Researcher: This site asks a binder to cover greasy leucine and phenylalanine side chains while also accommodating the arginines, lysines and glutamates around them. The target is AGAP012325-PA, a mosquito (Culicidae) protein, or possibly one domain of it, and the binder is a 67-residue minibinder.

The target sequence is: MKLLFATVLLAVCAAAQPLTDDQMKKAEGFALGCLEQHKGLNKEHLVLLRDGDFSKVDADTKCFLRCFLQQANFMDAAGKLQNDYVIERLSLNREKSKVEALVKKCSAGVEVEDSCETAFRAVECYHREKASLL

The starting binder is: SRERLRERLREFIRRAYAEFAEEVRERRRRNGEPPEEPSNEDVLEAALFMNFDELLDVFVAILEEEE

Modelled complex:
């Protein structure tokens, strides 16, 4: 009985717990919320971002990136990057010192008056530098 | 169809969550840390952010269907 309980506990802890219906709906809302707010979004610019090309991104797409950062609480409503929060969340599955270095590098000098531009610069840097977390 | 795209999004969410949660558990085990799980909400936010490129692929498919 002790071995069987230990085996069952390890199996439960080793397997990812399935998402409940409510958790799935919340995650879907998180993923889709900004898309619903930006109905005029140029899908070709999203294709460029997916492919790592940040050279031809328009203002609407930059504001979509801001929306995503704000929804994740990585940027506050005033357009300020929430670096301590980002470090906390990205360090869950990565080495904290590497995450701190990335966040410090990617927040240096990127905050400007236009928070959509701030978001674009931060996301571009994160995309460029995220390999350092591997 | 819209139903296929919704299922594709849910499949992405399940995979991103499972991979992130496994990485959190493995890192904690390697570091000798307690086997505490982060909340599902914490994991989902970080998992979606770290897989943003794949999430963009789902968004493109949605926009193509709605044109």
């Amino acid at each position: 009985m002790k071995l069987l309980f230990a085996t069952v506990l390890l199996a439960v802890c080793a397997a990812a717990q399935p998402l409940t219906d409510d958790q799935m709906k919340k995650a879907e809302g998180f993923a889709l919320g900004c898309l619903e707010q930006h109905k005029g979004l140029n899908k070709e610019h999203l294709v460029l971002l997916r492919d790592g090309d940040f050279s031809k991104v328009d203002a609407d797409t930059k504001c979509f990136l801001r929306c995503f950062l704000q929804q994740a609480n990585f940027m506050d409503a005033a357009g300020k990057l929430q670096n301590d929060y980002v470090i906390e969340r990205l360090s869950l599955n990565r080495e904290k010192s590497k995450v701190e270095a990335l966040v410090k590098k990617c927040s240096a000098g990127v905050e400007v008056e236009d928070s959509c531009e701030t978001a674009f610069r931060a996301v571009e840097c994160y995309h460029r530098e995220k390999a350092s977390l591997l | 169809s819209r139903e296929r795209l919704r299922e594709r999004l849910r499949e992405f969410i399940r995979r991103a969550y499972a991979e992130f949660a496994e990485e959190v558990r493995e890192r904690r085990r390697r570091n000798g840390e307690p086997p505490e799980e982060p909340s599902n909400e914490d994991v989902l936010e970080a998992a979606l952010f770290m897989n943003f490129d794949e999430l963009l692929d789902v968004f493109v498919a949605i926009l193509e269907e709605e044109e």

Modeller: Every structure and outcome here is predicted, and none is measured. In the starting model, the binder's second helix supplies most of the hydrophobic contact, while its first helix lies against target residues including Met24, Glu28 and Asn93.

Researcher: What happens in the first trial, with binder Phe52 to Thr and Leu63 to Met?

Modeller: The pair ranks about level with the start, which remains the current lead. Thr52 gives up the phenylalanine's packing against target Leu65 and Phe68. Met63 keeps target Leu35 and Lys43 and also reaches Leu41. A loss and a gain may cancel, or both may matter little.

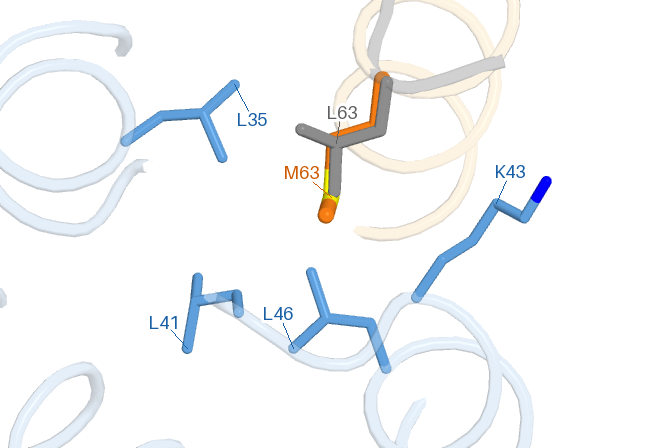
Binder Leu63 to Met beside target Leu35, Leu41, Lys43 and Leu46, with the old side chain gray, the new one orange and the target blue. The close-ups each come from a single predicted structure, whose polar contacts are dashed; the text follows the consensus of the predictions, so the two can differ.

Researcher: What about binder Arg27 to Val with Asp42 to Tyr?

Modeller: Predicted affinity is essentially unchanged. Val27 still rests on target Asn93 and Arg94 but cannot make arginine's hydrogen bond to the Leu92 backbone. Tyr42 stays against target Arg89 without the salt bridge. Neither polar link appears essential.

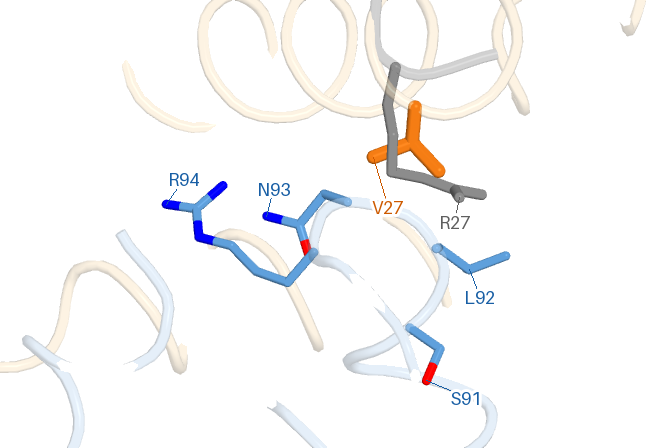
Binder Arg27 to Val near target Ser91, Leu92, Asn93 and Arg94.

Researcher: And binder Phe20 to Thr, in the first helix?

Modeller: It scores above the start and becomes the current lead. The phenylalanine lay against target Leu92 and Asn93, whereas threonine touches only Asn93. Elsewhere, binder Glu45 and Phe49 pick up target Ala72, and the salt bridges to target Glu28 from Arg6 and to Lys26 from Glu41 disappear. Removing a bulky ring may let the binder settle differently, though the contacts alone don't explain the gain.

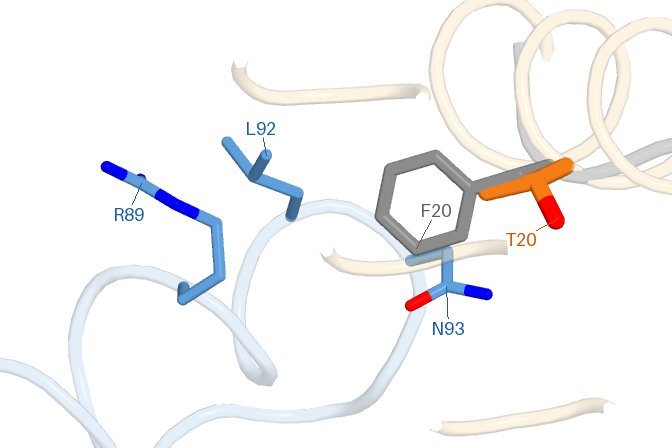
Binder Phe20 to Thr near target Arg89, Leu92 and Asn93.

Researcher: With Thr20 in place, how does binder Arg27 to Asn fare?

Modeller: It ties with the current lead and isn't kept. Asparagine preserves the hydrogen bonds to the target backbone at Ser91 and Leu92 and adds one at Arg94, though it no longer packs against that residue. A short amide can apparently stand in for arginine here.

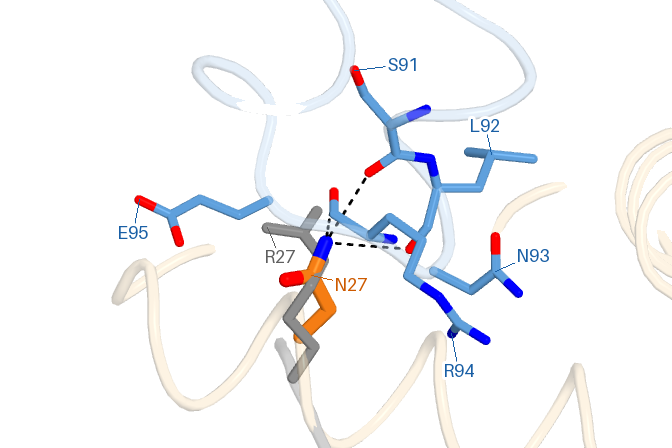
Binder Arg27 to Asn beside target residues Ser91 through Glu95.

Researcher: What does binder Ala46 to Val do?

Modeller: The ranking hardly moves, so Ala46 stays. Both side chains lie against target Arg89, and valine's extra carbons find no new partner.

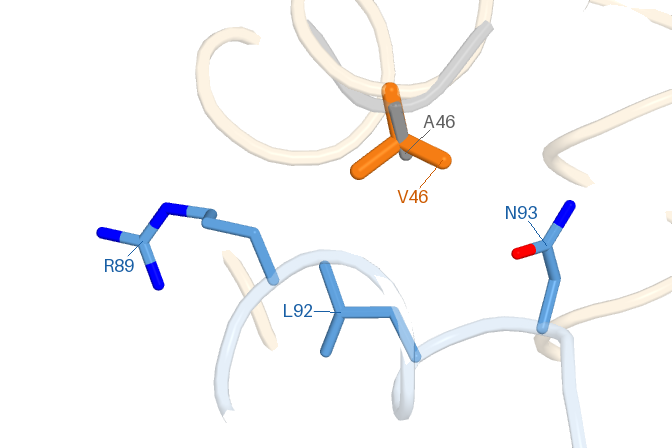
Binder Ala46 to Val near target Arg89, Leu92 and Asn93.

Researcher: And binder Arg8 to Leu?

Modeller: The calculation is indifferent to it. Neither side chain has a lasting contact with the target, which probably explains why removing the charge has so little effect.

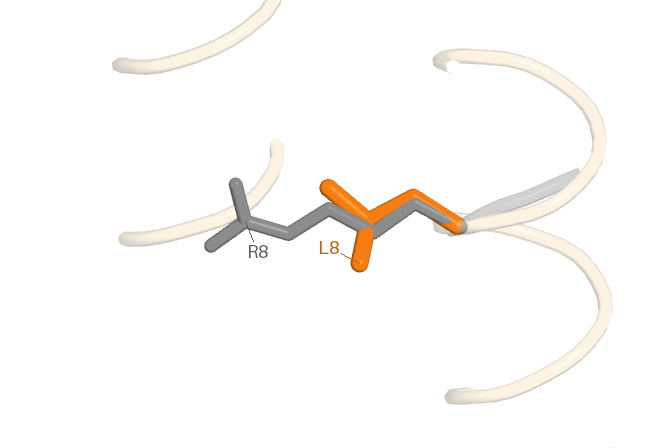
Binder Arg8 to Leu, with no target residue near enough to draw.

Researcher: Suppose Arg8 to Leu comes with Glu36 to Asp, in the binder's loop?

Modeller: That scores alongside the current lead and isn't adopted. Neither position engages the target before or after, and the loop mutation only shortens an acidic side chain.

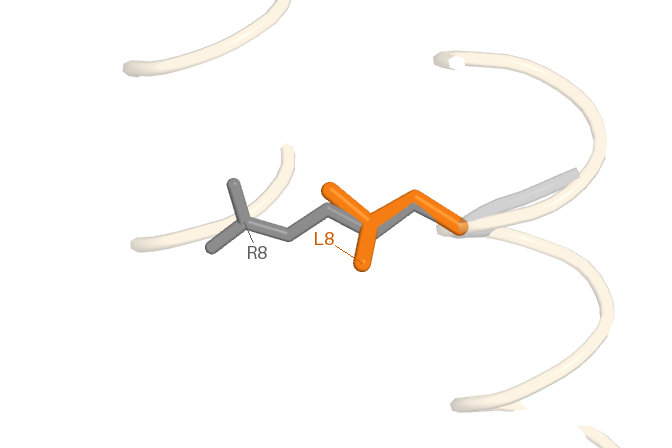
Binder Arg8 to Leu in the paired trial, with no target residue within drawing range.

Researcher: What comes of binder Glu45 to Asp with Asp57 to Glu?

Modeller: Predicted affinity decreases, and the pair is dropped. Asp45 keeps the hydrogen bond to target Tyr85 and the salt bridge to Arg89, but stops packing against Ala72 and Tyr85. Glu57 still touches target Arg50 but loses its salt bridge. Both mutations preserve charge, so reach and geometry probably matter, though either could be responsible.

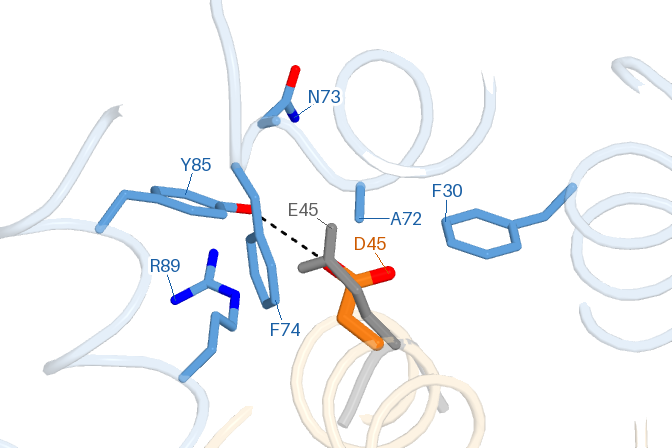
Binder Glu45 to Asp among target residues including Ala72, Phe74, Tyr85 and Arg89.

Researcher: How about binder Leu48 to Ala with Asp57 to Phe?

Modeller: This design ranks worse than the current lead and is set aside. Leu48 rested on target Phe30, which alanine only grazes. Phe57 lies against target Arg50 but has no charge to pair with it. Lost hydrophobic cover and the lost salt bridge are both plausible causes.

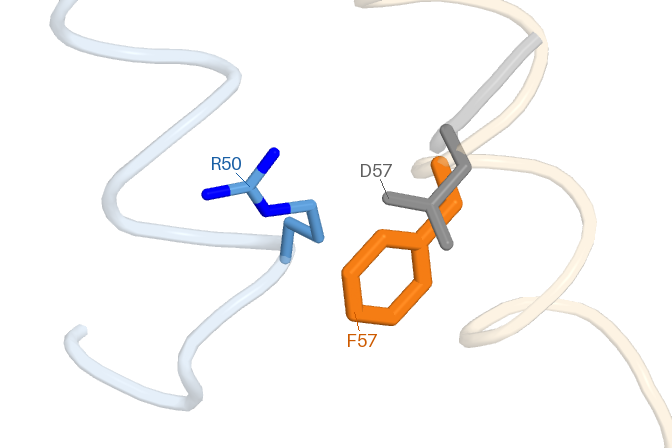
Binder Asp57 to Phe next to target Arg50.

Researcher: And binder Leu48 to Phe with Val60 to Ile?

Modeller: The calculation favors this pair, and it becomes the current lead, with Thr20 retained. Phe48 covers target Ala31 as well as Phe30. Ile60 keeps target Lys43, Leu46 and Val47 and extends to Arg50. Both larger side chains seem to fill available space, but the credit can't be divided between them.

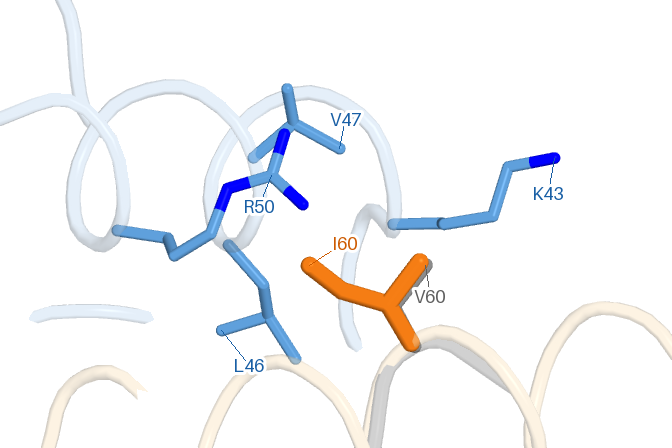
Binder Val60 to Ile against target Lys43, Leu46, Val47 and Arg50.

Researcher: What is the effect of binder Phe49 to Glu?

Modeller: It scores below the current lead, so the phenylalanine stays. The ring lay among target Phe74, Leu90, Tyr126 and Lys130, and glutamate retains only Phe74. A carboxylate is probably costly in such greasy surroundings, and a salt bridge gained between binder Asp53 and target Lys130 doesn't make up for it.

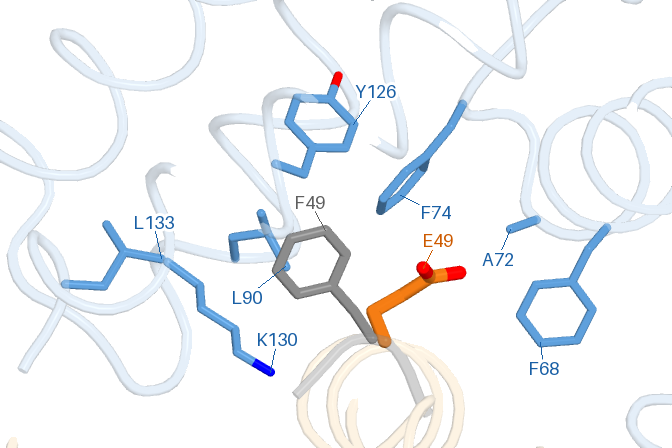
Binder Phe49 to Glu among target residues including Phe74, Leu90, Tyr126 and Lys130.

Researcher: What about binder Arg27 to Asn with Phe49 to Val?

Modeller: The result is roughly a draw, and neither is carried forward. Asn27 again hydrogen-bonds to the target backbone at Ser91, Leu92 and Arg94. Val49 loses target Tyr126 and Lys130 but holds Phe74 and Leu90. Since Asn27 alone made little difference earlier, a smaller hydrophobic residue seems adequate at 49.

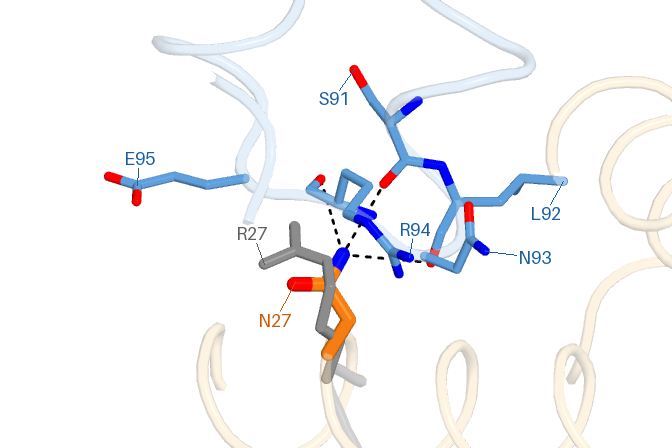
Binder Arg27 to Asn, in the paired trial, beside target Ser91 through Glu95.

Researcher: How do binder Thr20 to His and Glu23 to Leu fare together?

Modeller: They are disfavored by the calculation and discarded. His20 replaces packing on target Asn93 with a hydrogen bond. Leu23, however, forfeits glutamate's hydrogen bond to Asn93 and its salt bridge to target Arg94, leaving only a faint touch on Asn93. That polar loss could be the cause, as could the return of a ring at 20.

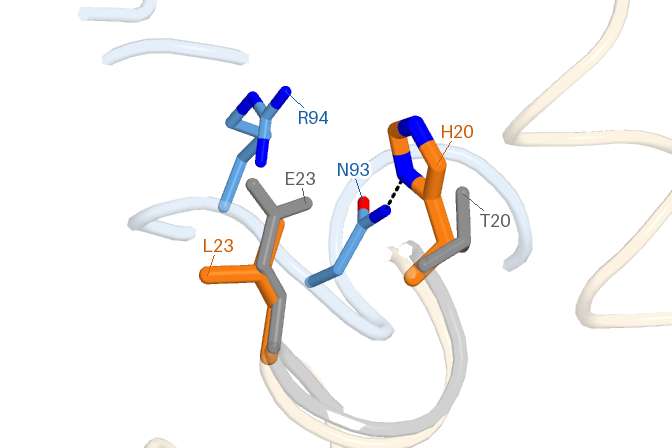
Binder Thr20 to His and Glu23 to Leu beside target Asn93 and Arg94.

Researcher: And binder Asn31 to Gln with Glu45 to Thr?

Modeller: Predicted affinity holds about steady, and the current lead stands. Position 31 makes no stable target contact either way. Thr45 keeps target Phe74 but loses Ala72, Tyr85 and Arg89, including the hydrogen bond and salt bridge. The contacts don't explain why that costs so little. It does caution against blaming Asp45 for the earlier decline.

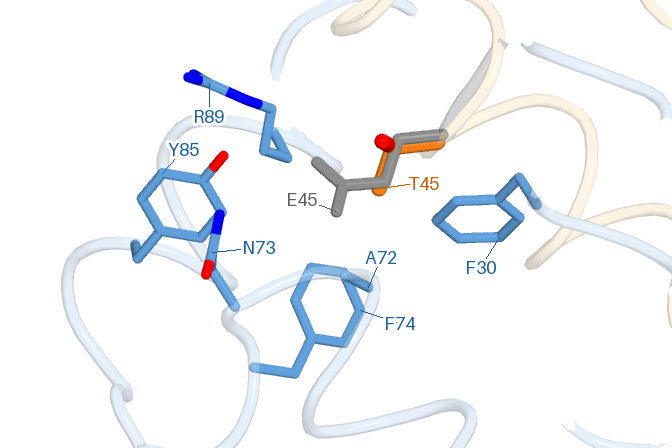
Binder Glu45 to Thr among target residues including Ala72, Phe74, Tyr85 and Arg89.

Researcher: What happens with binder Met50 to Asp and Asp53 to Pro?

Modeller: The pair ranks much the same as the current lead and isn't taken up. Met50 packed against target Lys130, while Asp50 forms salt bridges with Lys130 and Arg94 and a hydrogen bond to Asn93. Position 53 only brushes the target in either form. Binder Glu23 loses its own bridge to Arg94, and proline may strain the helix, so gains and costs could balance.

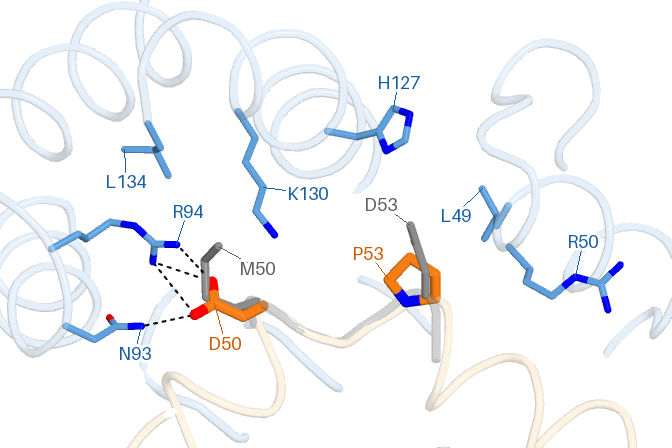
Binder Met50 to Asp and Asp53 to Pro near target residues including Arg50, Asn93, Arg94 and Lys130.

Researcher: What does binder Phe59 to Tyr change?

Modeller: It scores on a par with the current lead, so Phe59 remains. Tyrosine adds a hydrogen bond to the backbone of target Ala31 and still packs on Ala31 and Phe64, but loses Leu35 and Phe68. That looks like an even trade.

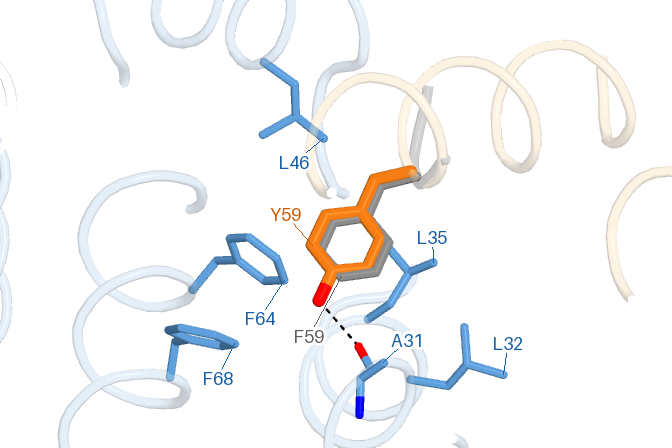
Binder Phe59 to Tyr among target residues including Ala31, Leu35, Phe64 and Phe68.

Researcher: And binder Tyr17 to Phe?

Modeller: The calculation has no clear preference, and tyrosine is retained. Either ring rests against target Leu19, suggesting that the hydroxyl contributes little.

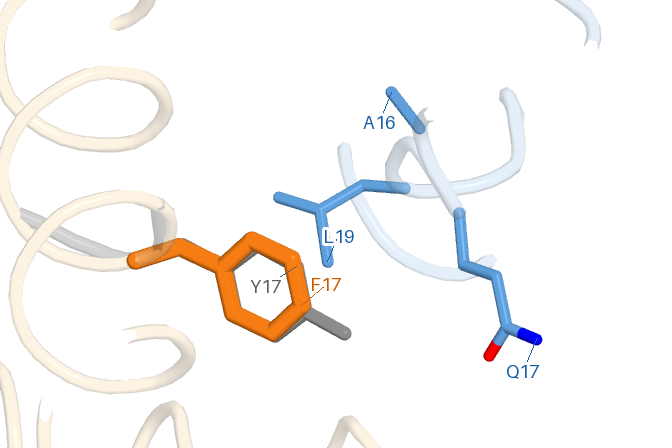
Binder Tyr17 to Phe near target Ala16, Gln17 and Leu19.

Researcher: How about binder Arg25 to Lys with Phe49 to Asn?

Modeller: Predicted affinity decreases sharply, and both are rejected. Lys25 only skims target Ala15 and Ala16, where arginine packed. Asn49 keeps target Phe74 and Leu90 but loses Tyr126 and Lys130. Valine kept the same partners without a penalty, so the amide's polarity is a likelier cause than its size. That fits the glutamate result, although Lys25 may contribute.

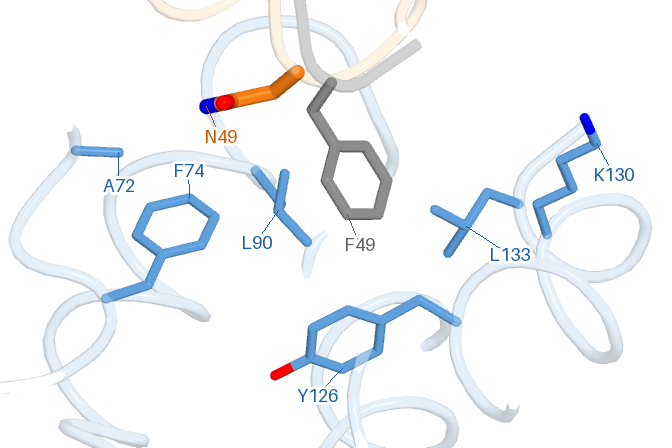
Binder Phe49 to Asn among target residues including Phe74, Leu90, Tyr126 and Lys130.

Researcher: Which design comes out best overall?

Modeller: The one carrying Phe20 to Thr, Leu48 to Phe and Val60 to Ile. It ranks far better than the start, and its interface is predicted with confidence.

Its sequence is: SRERLRERLREFIRRAYAETAEEVRERRRRNGEPPEEPSNEDVLEAAFFMNFDELLDVFIAILEEEE

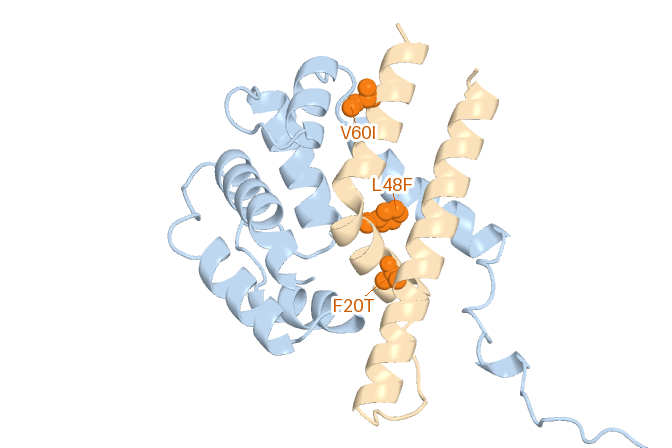
The final complex, with the target pale blue, the binder pale orange and the side chains that differ from the start as orange spheres.

Researcher: So what does this target want from a binder?

Modeller: The predictions favor a hydrophobic face on the binder's second helix. Position 49 needs a nonpolar side chain against target Phe74 and Leu90, with phenylalanine or apparently valine serving. Phe48 over target Phe30 and Ala31 is favored together with Ile60 against target Leu46 and Val47. Binder Phe52, Leu56, Phe59 and Leu63 extend that face, though 52, 59 and 63 accept some change.

Around it, the predictions favor threonine over phenylalanine at binder position 20, beside target Asn93. They also support keeping binder Glu23 opposite target Arg94 and Asp57 opposite target Arg50, although that evidence comes from paired mutations. The salt bridges from binder Asp42 and Glu45 to target Arg89 each seem dispensable. Above all, the calculations argue against a charged or polar residue at 49 and, more tentatively, against shrinking 48 to alanine or removing the acids at 23 and 57.